# A nanobody against a Burkholderiales transcriptional regulator

Our target is a transcriptional regulator from Burkholderiales, or possibly one domain of it: MDPNPIDQAAAIVGSKASLAHLLGVTRAAVGQWSDSGRRVPAEHCPRIEAATKGAVRCEDLRPDVPWQVLRCGPRATGDAVHVLEGGVNAVQAA

Our starting nanobody, numbered sequentially along the chain, is: QVQLVESGGGLVQVGGSLRLSCVVSGSVDSLIYIGWYRQAPGKRREMVADIIGENYIRYAGSVKGRFTISRDNAKKTSYLQMNNVKPEDTGVYYCRLKRYRTYWGQGTQVTVSS

All the structures and effects we discuss come from a structure prediction model, not from measurement, and real binding may differ.

## CDR3 and its neighbours in CDR2

We begin with R101Y, in the nanobody's CDR3, where Arg101 only grazes target Arg57. This candidate is a poorer predicted binder than the starting design, which remains our reference, the best design so far. The model cannot place the candidate with confidence, and so faint an original contact does little to explain why.

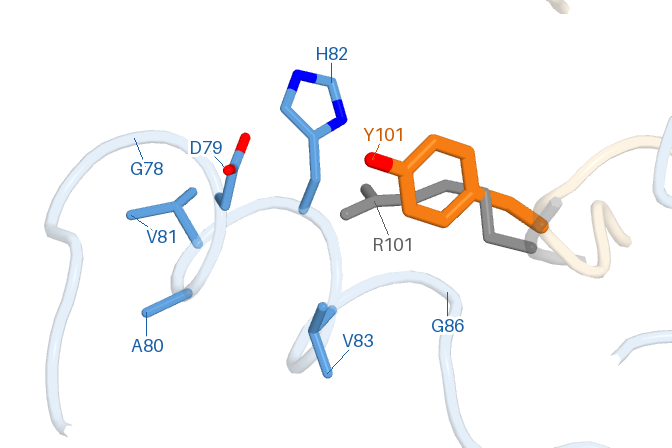
R101Y is shown with target residues Gly78 to Val83 and Gly86, with the old side chain in gray, the new one in orange and the target in blue. Throughout, dashed lines are the polar contacts of just the one model drawn; some don't hold up in repeat predictions, and the text doesn't count them.

Next we take K98I and Y100W together. The binder's Lys98 hydrogen-bonds to target Gln8 and rests on Ala55. Its Tyr100 lies against target Glu49, Lys53 and Gly54, and uses its backbone to hydrogen-bond with Gly54 and Arg57. The pair is predicted to be severely damaging, and no reliable binding arrangement emerges. Isoleucine cannot make lysine's hydrogen bond, and tryptophan may be too bulky, but we cannot separate the two effects.

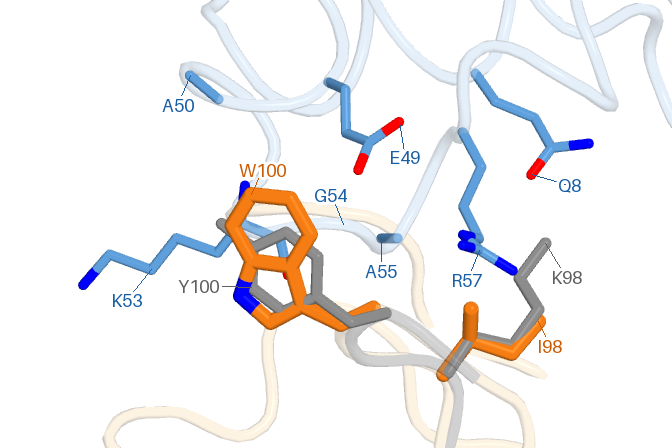
K98I and Y100W are overlaid on the reference pose, near target Gln8, Glu49, Lys53, Gly54, Ala55 and Arg57.

Over in CDR2, E54Q changes a glutamate that just brushes target Ala11. It is predicted to be tolerated, with no real gain, so the reference stays. Glutamine makes the same marginal contact, which suggests that the charge here matters little.

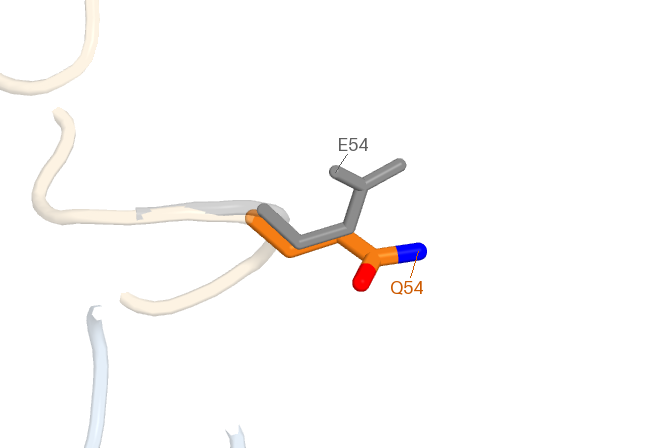
E54Q is seen in close-up, with no target residue near enough to be drawn.

What about K98S, on its own? Recall that this lysine reaches target Gln8 and Ala55. The change is predicted to destabilize the complex greatly, leaving no dependable pose. Serine can form hydrogen bonds, but it is probably too short to reach the same partner, and it has neither lysine's charge nor its long stem for packing.

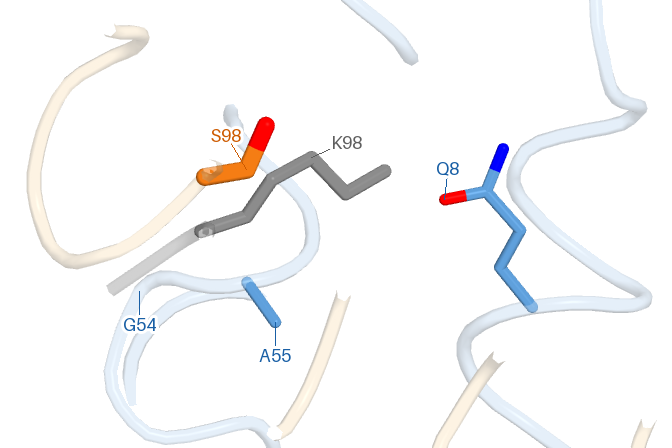
K98S appears with target Gln8, Gly54 and Ala55.

Now we combine Y56V with R101P. The binder's Tyr56, in CDR2, leans on target Ala11, while its Arg101 has that glancing contact with target Arg57. We get a far poorer predicted binder, whose position on the target is uncertain. Valine may lack the reach of tyrosine, or proline may distort CDR3; either could be responsible.

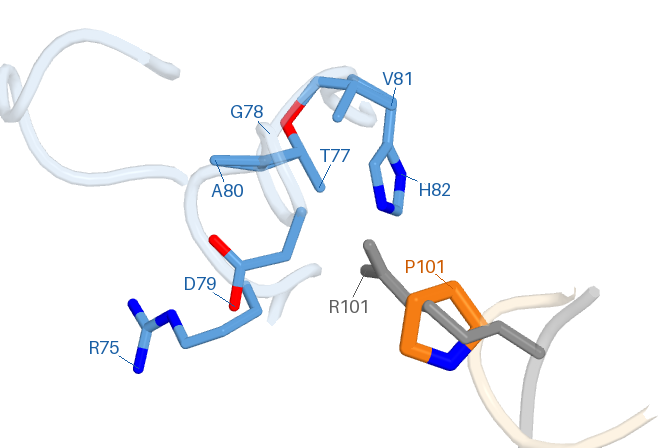
R101P is overlaid on the reference pose, with target Arg75 and Thr77 to His82.

Y56L with Y100Q replaces two binder tyrosines, the first touching target Ala11 and the second spanning target Glu49, Lys53, Gly54 and Arg57. This combination is predicted to be highly damaging, and we have no trustworthy new contacts to inspect. A flexible, polar glutamine may be a poor substitute for a broad ring, although the leucine could contribute too.

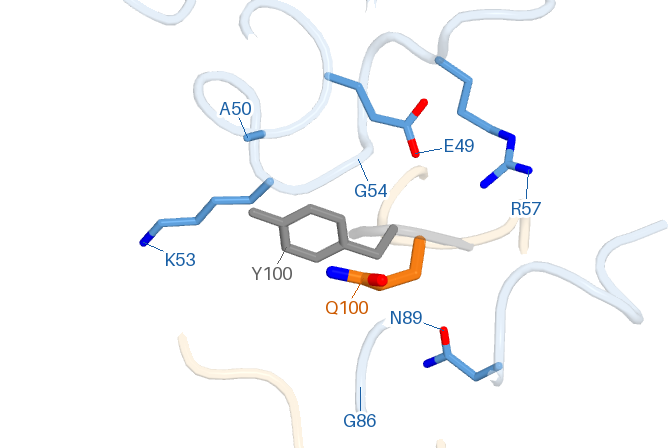
Y100Q is shown among target residues including Glu49, Lys53, Gly54 and Arg57.

## CDR1 and the surface around target Lys53

Let us turn to CDR1 and I32P. The isoleucine sits against target Ile12 and Lys53. The modelled interface improves, and this candidate becomes the reference. Pro32 keeps both contacts and adds target Ala55. In CDR3, binder Arg99 now meets target Lys53, and binder Tyr100 gains a backbone hydrogen bond with that lysine while losing touch with target Glu49. Proline restricts the backbone, so it may hold CDR1 in a shape that seats both loops better.

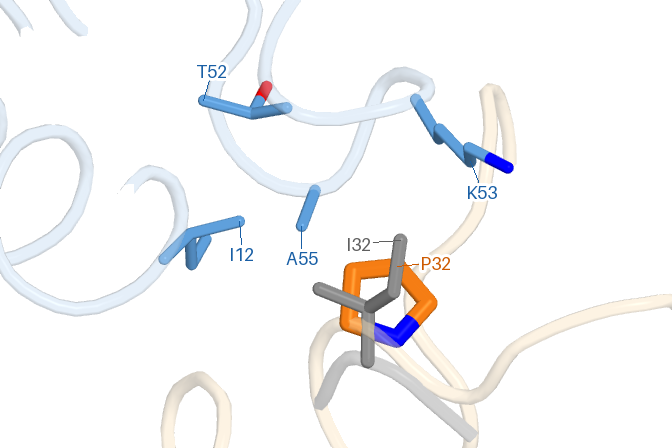
I32P is drawn beside target Ile12, Thr52, Lys53 and Ala55.

With Pro32 in place, we try D29G and Y56N. Binder Asp29 forms a salt bridge with target Lys53, and binder Tyr56 rests on target Ala11. The pair is predicted to be roughly neutral, and we keep the reference. Glycine makes no lasting contact, asparagine still touches Ala11, and binder Tyr100 regains target Glu49. Apparently neither the salt bridge nor the ring at position 56 is indispensable, though gains and losses may be cancelling.

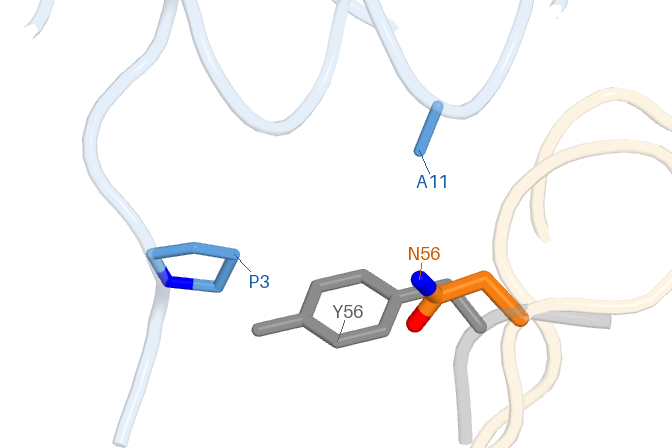
Y56N appears with target Pro3 and Ala11.

D29A with P32W alters that same salt-bridging aspartate, along with the proline lying against target Ile12, Lys53 and Ala55. Predicted binding is far poorer, and the model settles on no convincing arrangement. Since the previous candidate manages without the salt bridge, we might suspect that tryptophan overfills the space at position 32, but it is not tested alone.

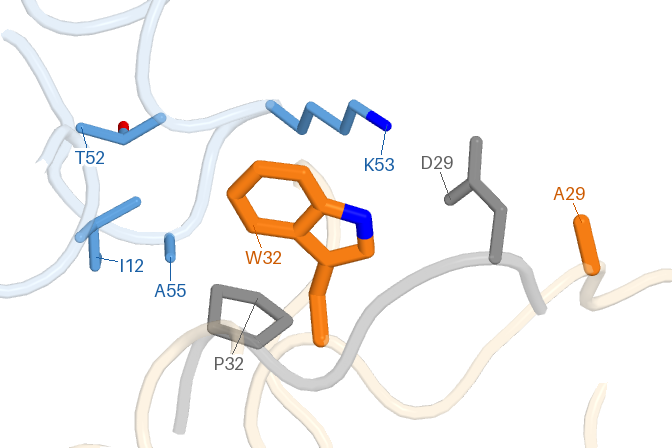
D29A and P32W are shown with target Ile12, Thr52, Lys53 and Ala55.

Now consider P32S and Y56L, which change the same proline and the tyrosine on target Ala11. The modelled interface deteriorates. Leucine still reaches Ala11, but serine keeps only target Ile12, and binder Arg99 comes away from target Lys53. The losses point toward the serine, which is more polar and less constrained than proline, without clearing the leucine.

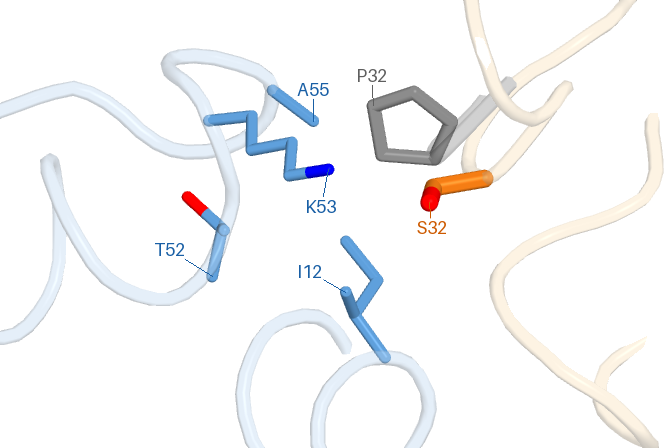
P32S is seen alongside target Ile12, Thr52, Lys53 and Ala55.

One position along, Y33G replaces a tyrosine that hardly reaches target Ala55. The change is predicted to be very damaging, and the nanobody can no longer be placed reliably. That light contact does not account for such a loss. Perhaps the ring supports the neighbouring binder loops, while glycine leaves a cavity and loosens the backbone.

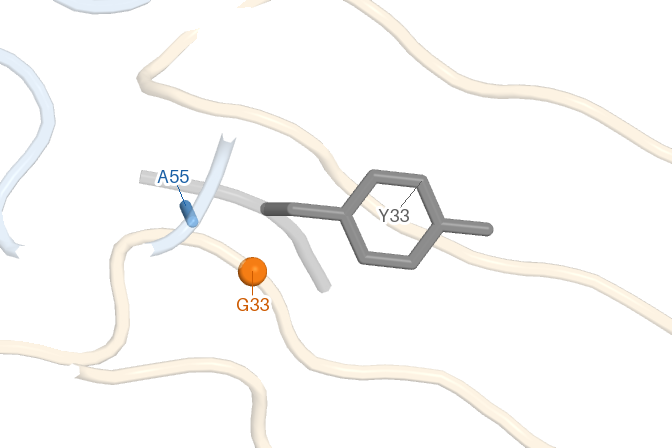
Y33G is drawn with target Ala55.

With R99S, we change the CDR3 arginine that lies against target Lys53. This is predicted to destabilize the complex. Serine makes a hydrogen bond to the backbone of Lys53, but the packing goes, as does the backbone bond between binder Tyr100 and target Gly54. A new hydrogen bond, it seems, need not repay the loss of a long supporting side chain.

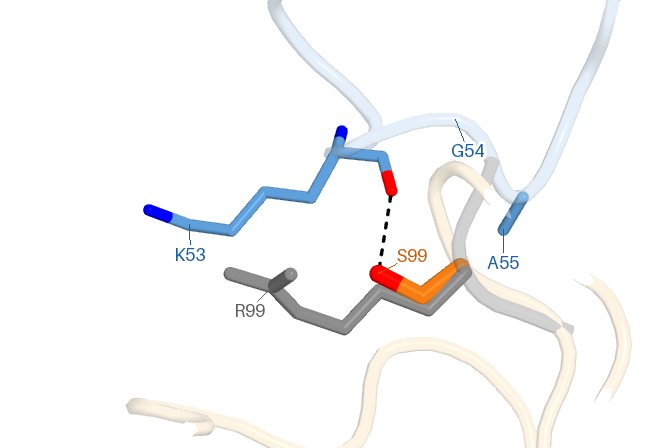
R99S appears beside target Lys53, Gly54 and Ala55.

## The target's N-terminal region and the Lys53 loop

Our next candidate carries S30M and I52P. Binder Ser30 skims target Lys53, and binder Ile52, in CDR2, presses on Gln8 and Ile12 of a target helix. The result is a poorer predicted binder, despite several new contacts. Methionine settles against Lys53, proline touches Gln8 and hydrogen-bonds to it through the backbone, and binder Glu54 gains a backbone bond with target Ala11. However, position 52 loses target Ile12. That hydrophobic contact may outweigh the additions, though the methionine could carry its own cost.

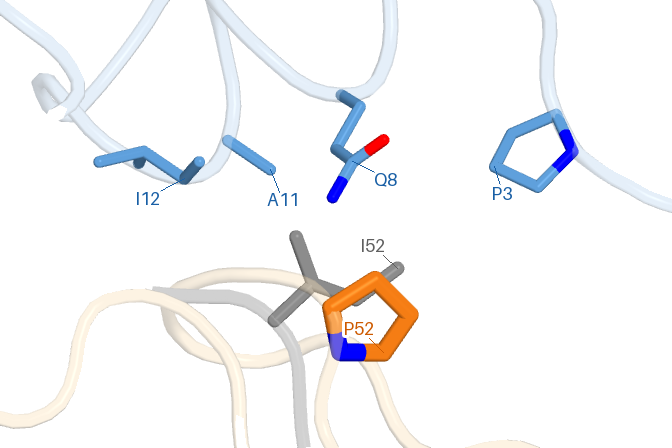
I52P is shown with target Pro3, Gln8, Ala11 and Ile12.

Then we pair P32I with Y100A. The binder's proline touches target Ile12, Lys53 and Ala55; its tyrosine covers target Lys53 and Gly54, with backbone hydrogen bonds to both and to Arg57. Together the changes are predicted to destabilize the complex severely, and no credible pose remains. Notice that this candidate is simply the starting design with Y100A. Because that design does dock, the missing ring is the likely cause, perhaps because it positions the backbone for those bonds.

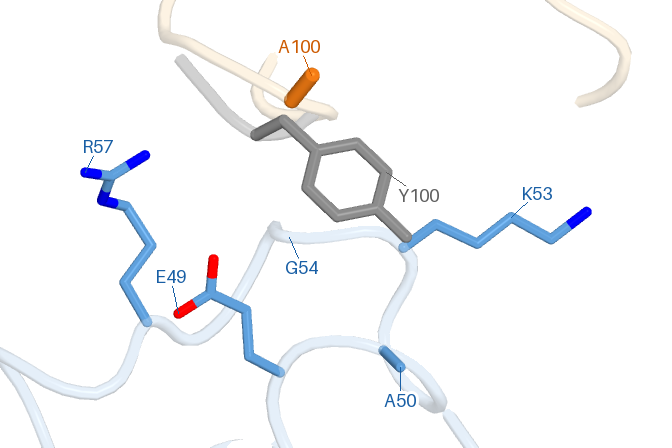
Y100A is overlaid on the reference pose, with target Glu49, Ala50, Lys53, Gly54 and Arg57.

D29E and R99Y both concern target Lys53, which forms a salt bridge with the aspartate and lies against the arginine. Here the modelled interface improves greatly, and both changes enter the reference. Glutamate keeps the salt bridge, and tyrosine keeps the packing. Farther off, target Asp2 switches its salt bridge from binder Arg58 to binder Arg96, and binder Lys98 gains a hydrogen bond to the backbone of target Ala55. A longer acid may reach the tip of Lys53 more easily, and a neutral ring may cover its stem without charge repulsion. We cannot say which matters more.

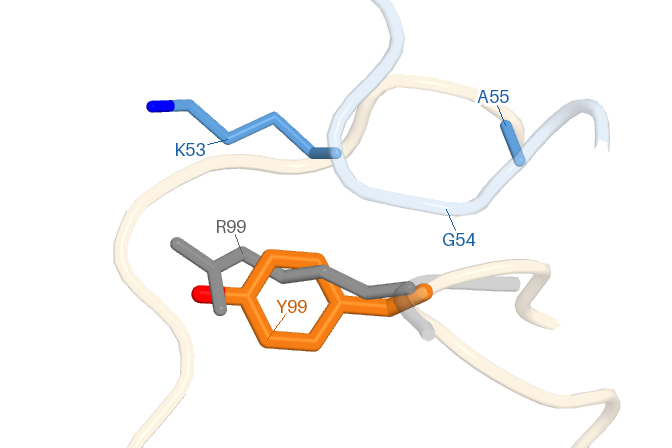
R99Y is drawn next to target Lys53, Gly54 and Ala55.

I52V removes a single carbon from a side chain that now contacts target Pro3, Gln8, Ala11 and Ile12. It is predicted to be strongly damaging. Valine holds on to the helix but loses Pro3, and binder Arg58 and Lys98 lose their hydrogen bonds to the backbones of target Met1 and Ala55, respectively. Binder Asp50 also moves away from the like-charged target Asp2, yet that does not compensate. Isoleucine probably fills this site closely enough to set the register of the surrounding contacts.

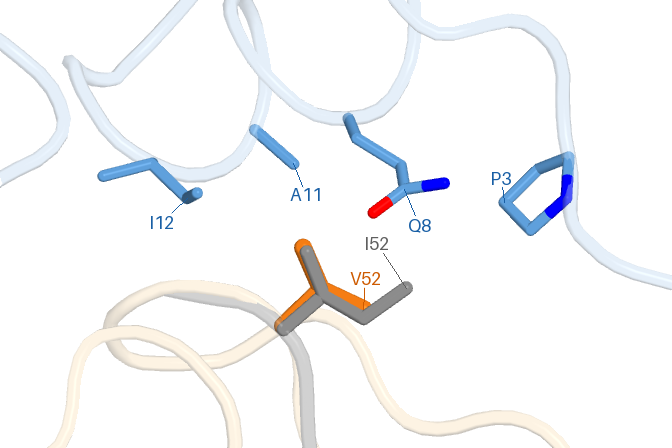
I52V is seen with target Pro3, Gln8, Ala11 and Ile12.

Y33F takes the hydroxyl off the CDR1 tyrosine, which in this reference only brushes target Asp2 and Ala55. The change is predicted to be advantageous, and we adopt it. Phenylalanine nestles against target Asp2 and Gln8, while binder Tyr56 picks up target Pro3. Taken with the glycine result, this suggests that the ring is useful and sits more snugly without its hydroxyl.

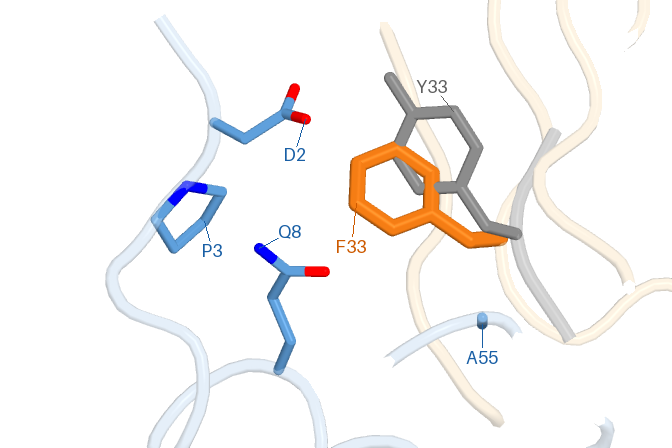
Y33F appears among target Asp2, Pro3, Gln8 and Ala55.

## The interface as a whole

Our best design carries D29E, I32P, Y33F and R99Y. It is a far better predicted binder than the starting nanobody, and its interface is modelled with confidence.

Its sequence is: QVQLVESGGGLVQVGGSLRLSCVVSGSVESLPFIGWYRQAPGKRREMVADIIGENYIRYAGSVKGRFTISRDNAKKTSYLQMNNVKPEDTGVYYCRLKYYRTYWGQGTQVTVSS

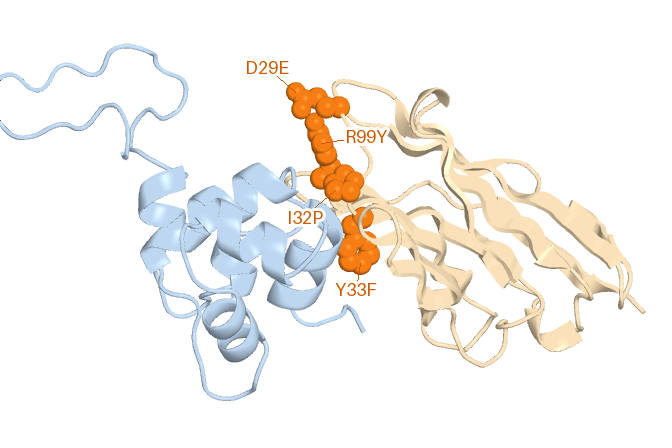
The whole final complex is shown with the target in pale blue, the binder in pale orange and the side chains that differ from the start as orange spheres.

So what does this target want? Around its Lys53 and Gly54, the predictions favor aromatic cover from binder Tyr99 and Tyr100, with the latter also pairing backbone to backbone. Binder Glu29 supplies the opposite charge to Lys53, although its benefit is seen only together with Tyr99. At binder position 32, they favor a compact, rigid proline against target Ile12 and Ala55.

Along the target's N-terminal region, the predictions favor isoleucine at binder position 52, phenylalanine at 33, and a long, positive lysine at 98, which links target Asp2, Gln8 and Ala55. Binder Arg96 pairs with target Asp2, and binder Arg58 holds the backbone of target Met1, though neither arginine is varied here. Binder Asp50 remains close to Asp2, a possible repulsion that is also untested. There appears to be some freedom at binder positions 54 and 56, for glutamine and asparagine respectively.

The predictions argue against shortening binder residues 33, 52, 98, 99 or 100, and against tyrosine in place of Arg101. Less directly, they discourage tryptophan or serine at 32 and proline at 52. Above all, they favor preserving close packing over trading it for an extra hydrogen bond.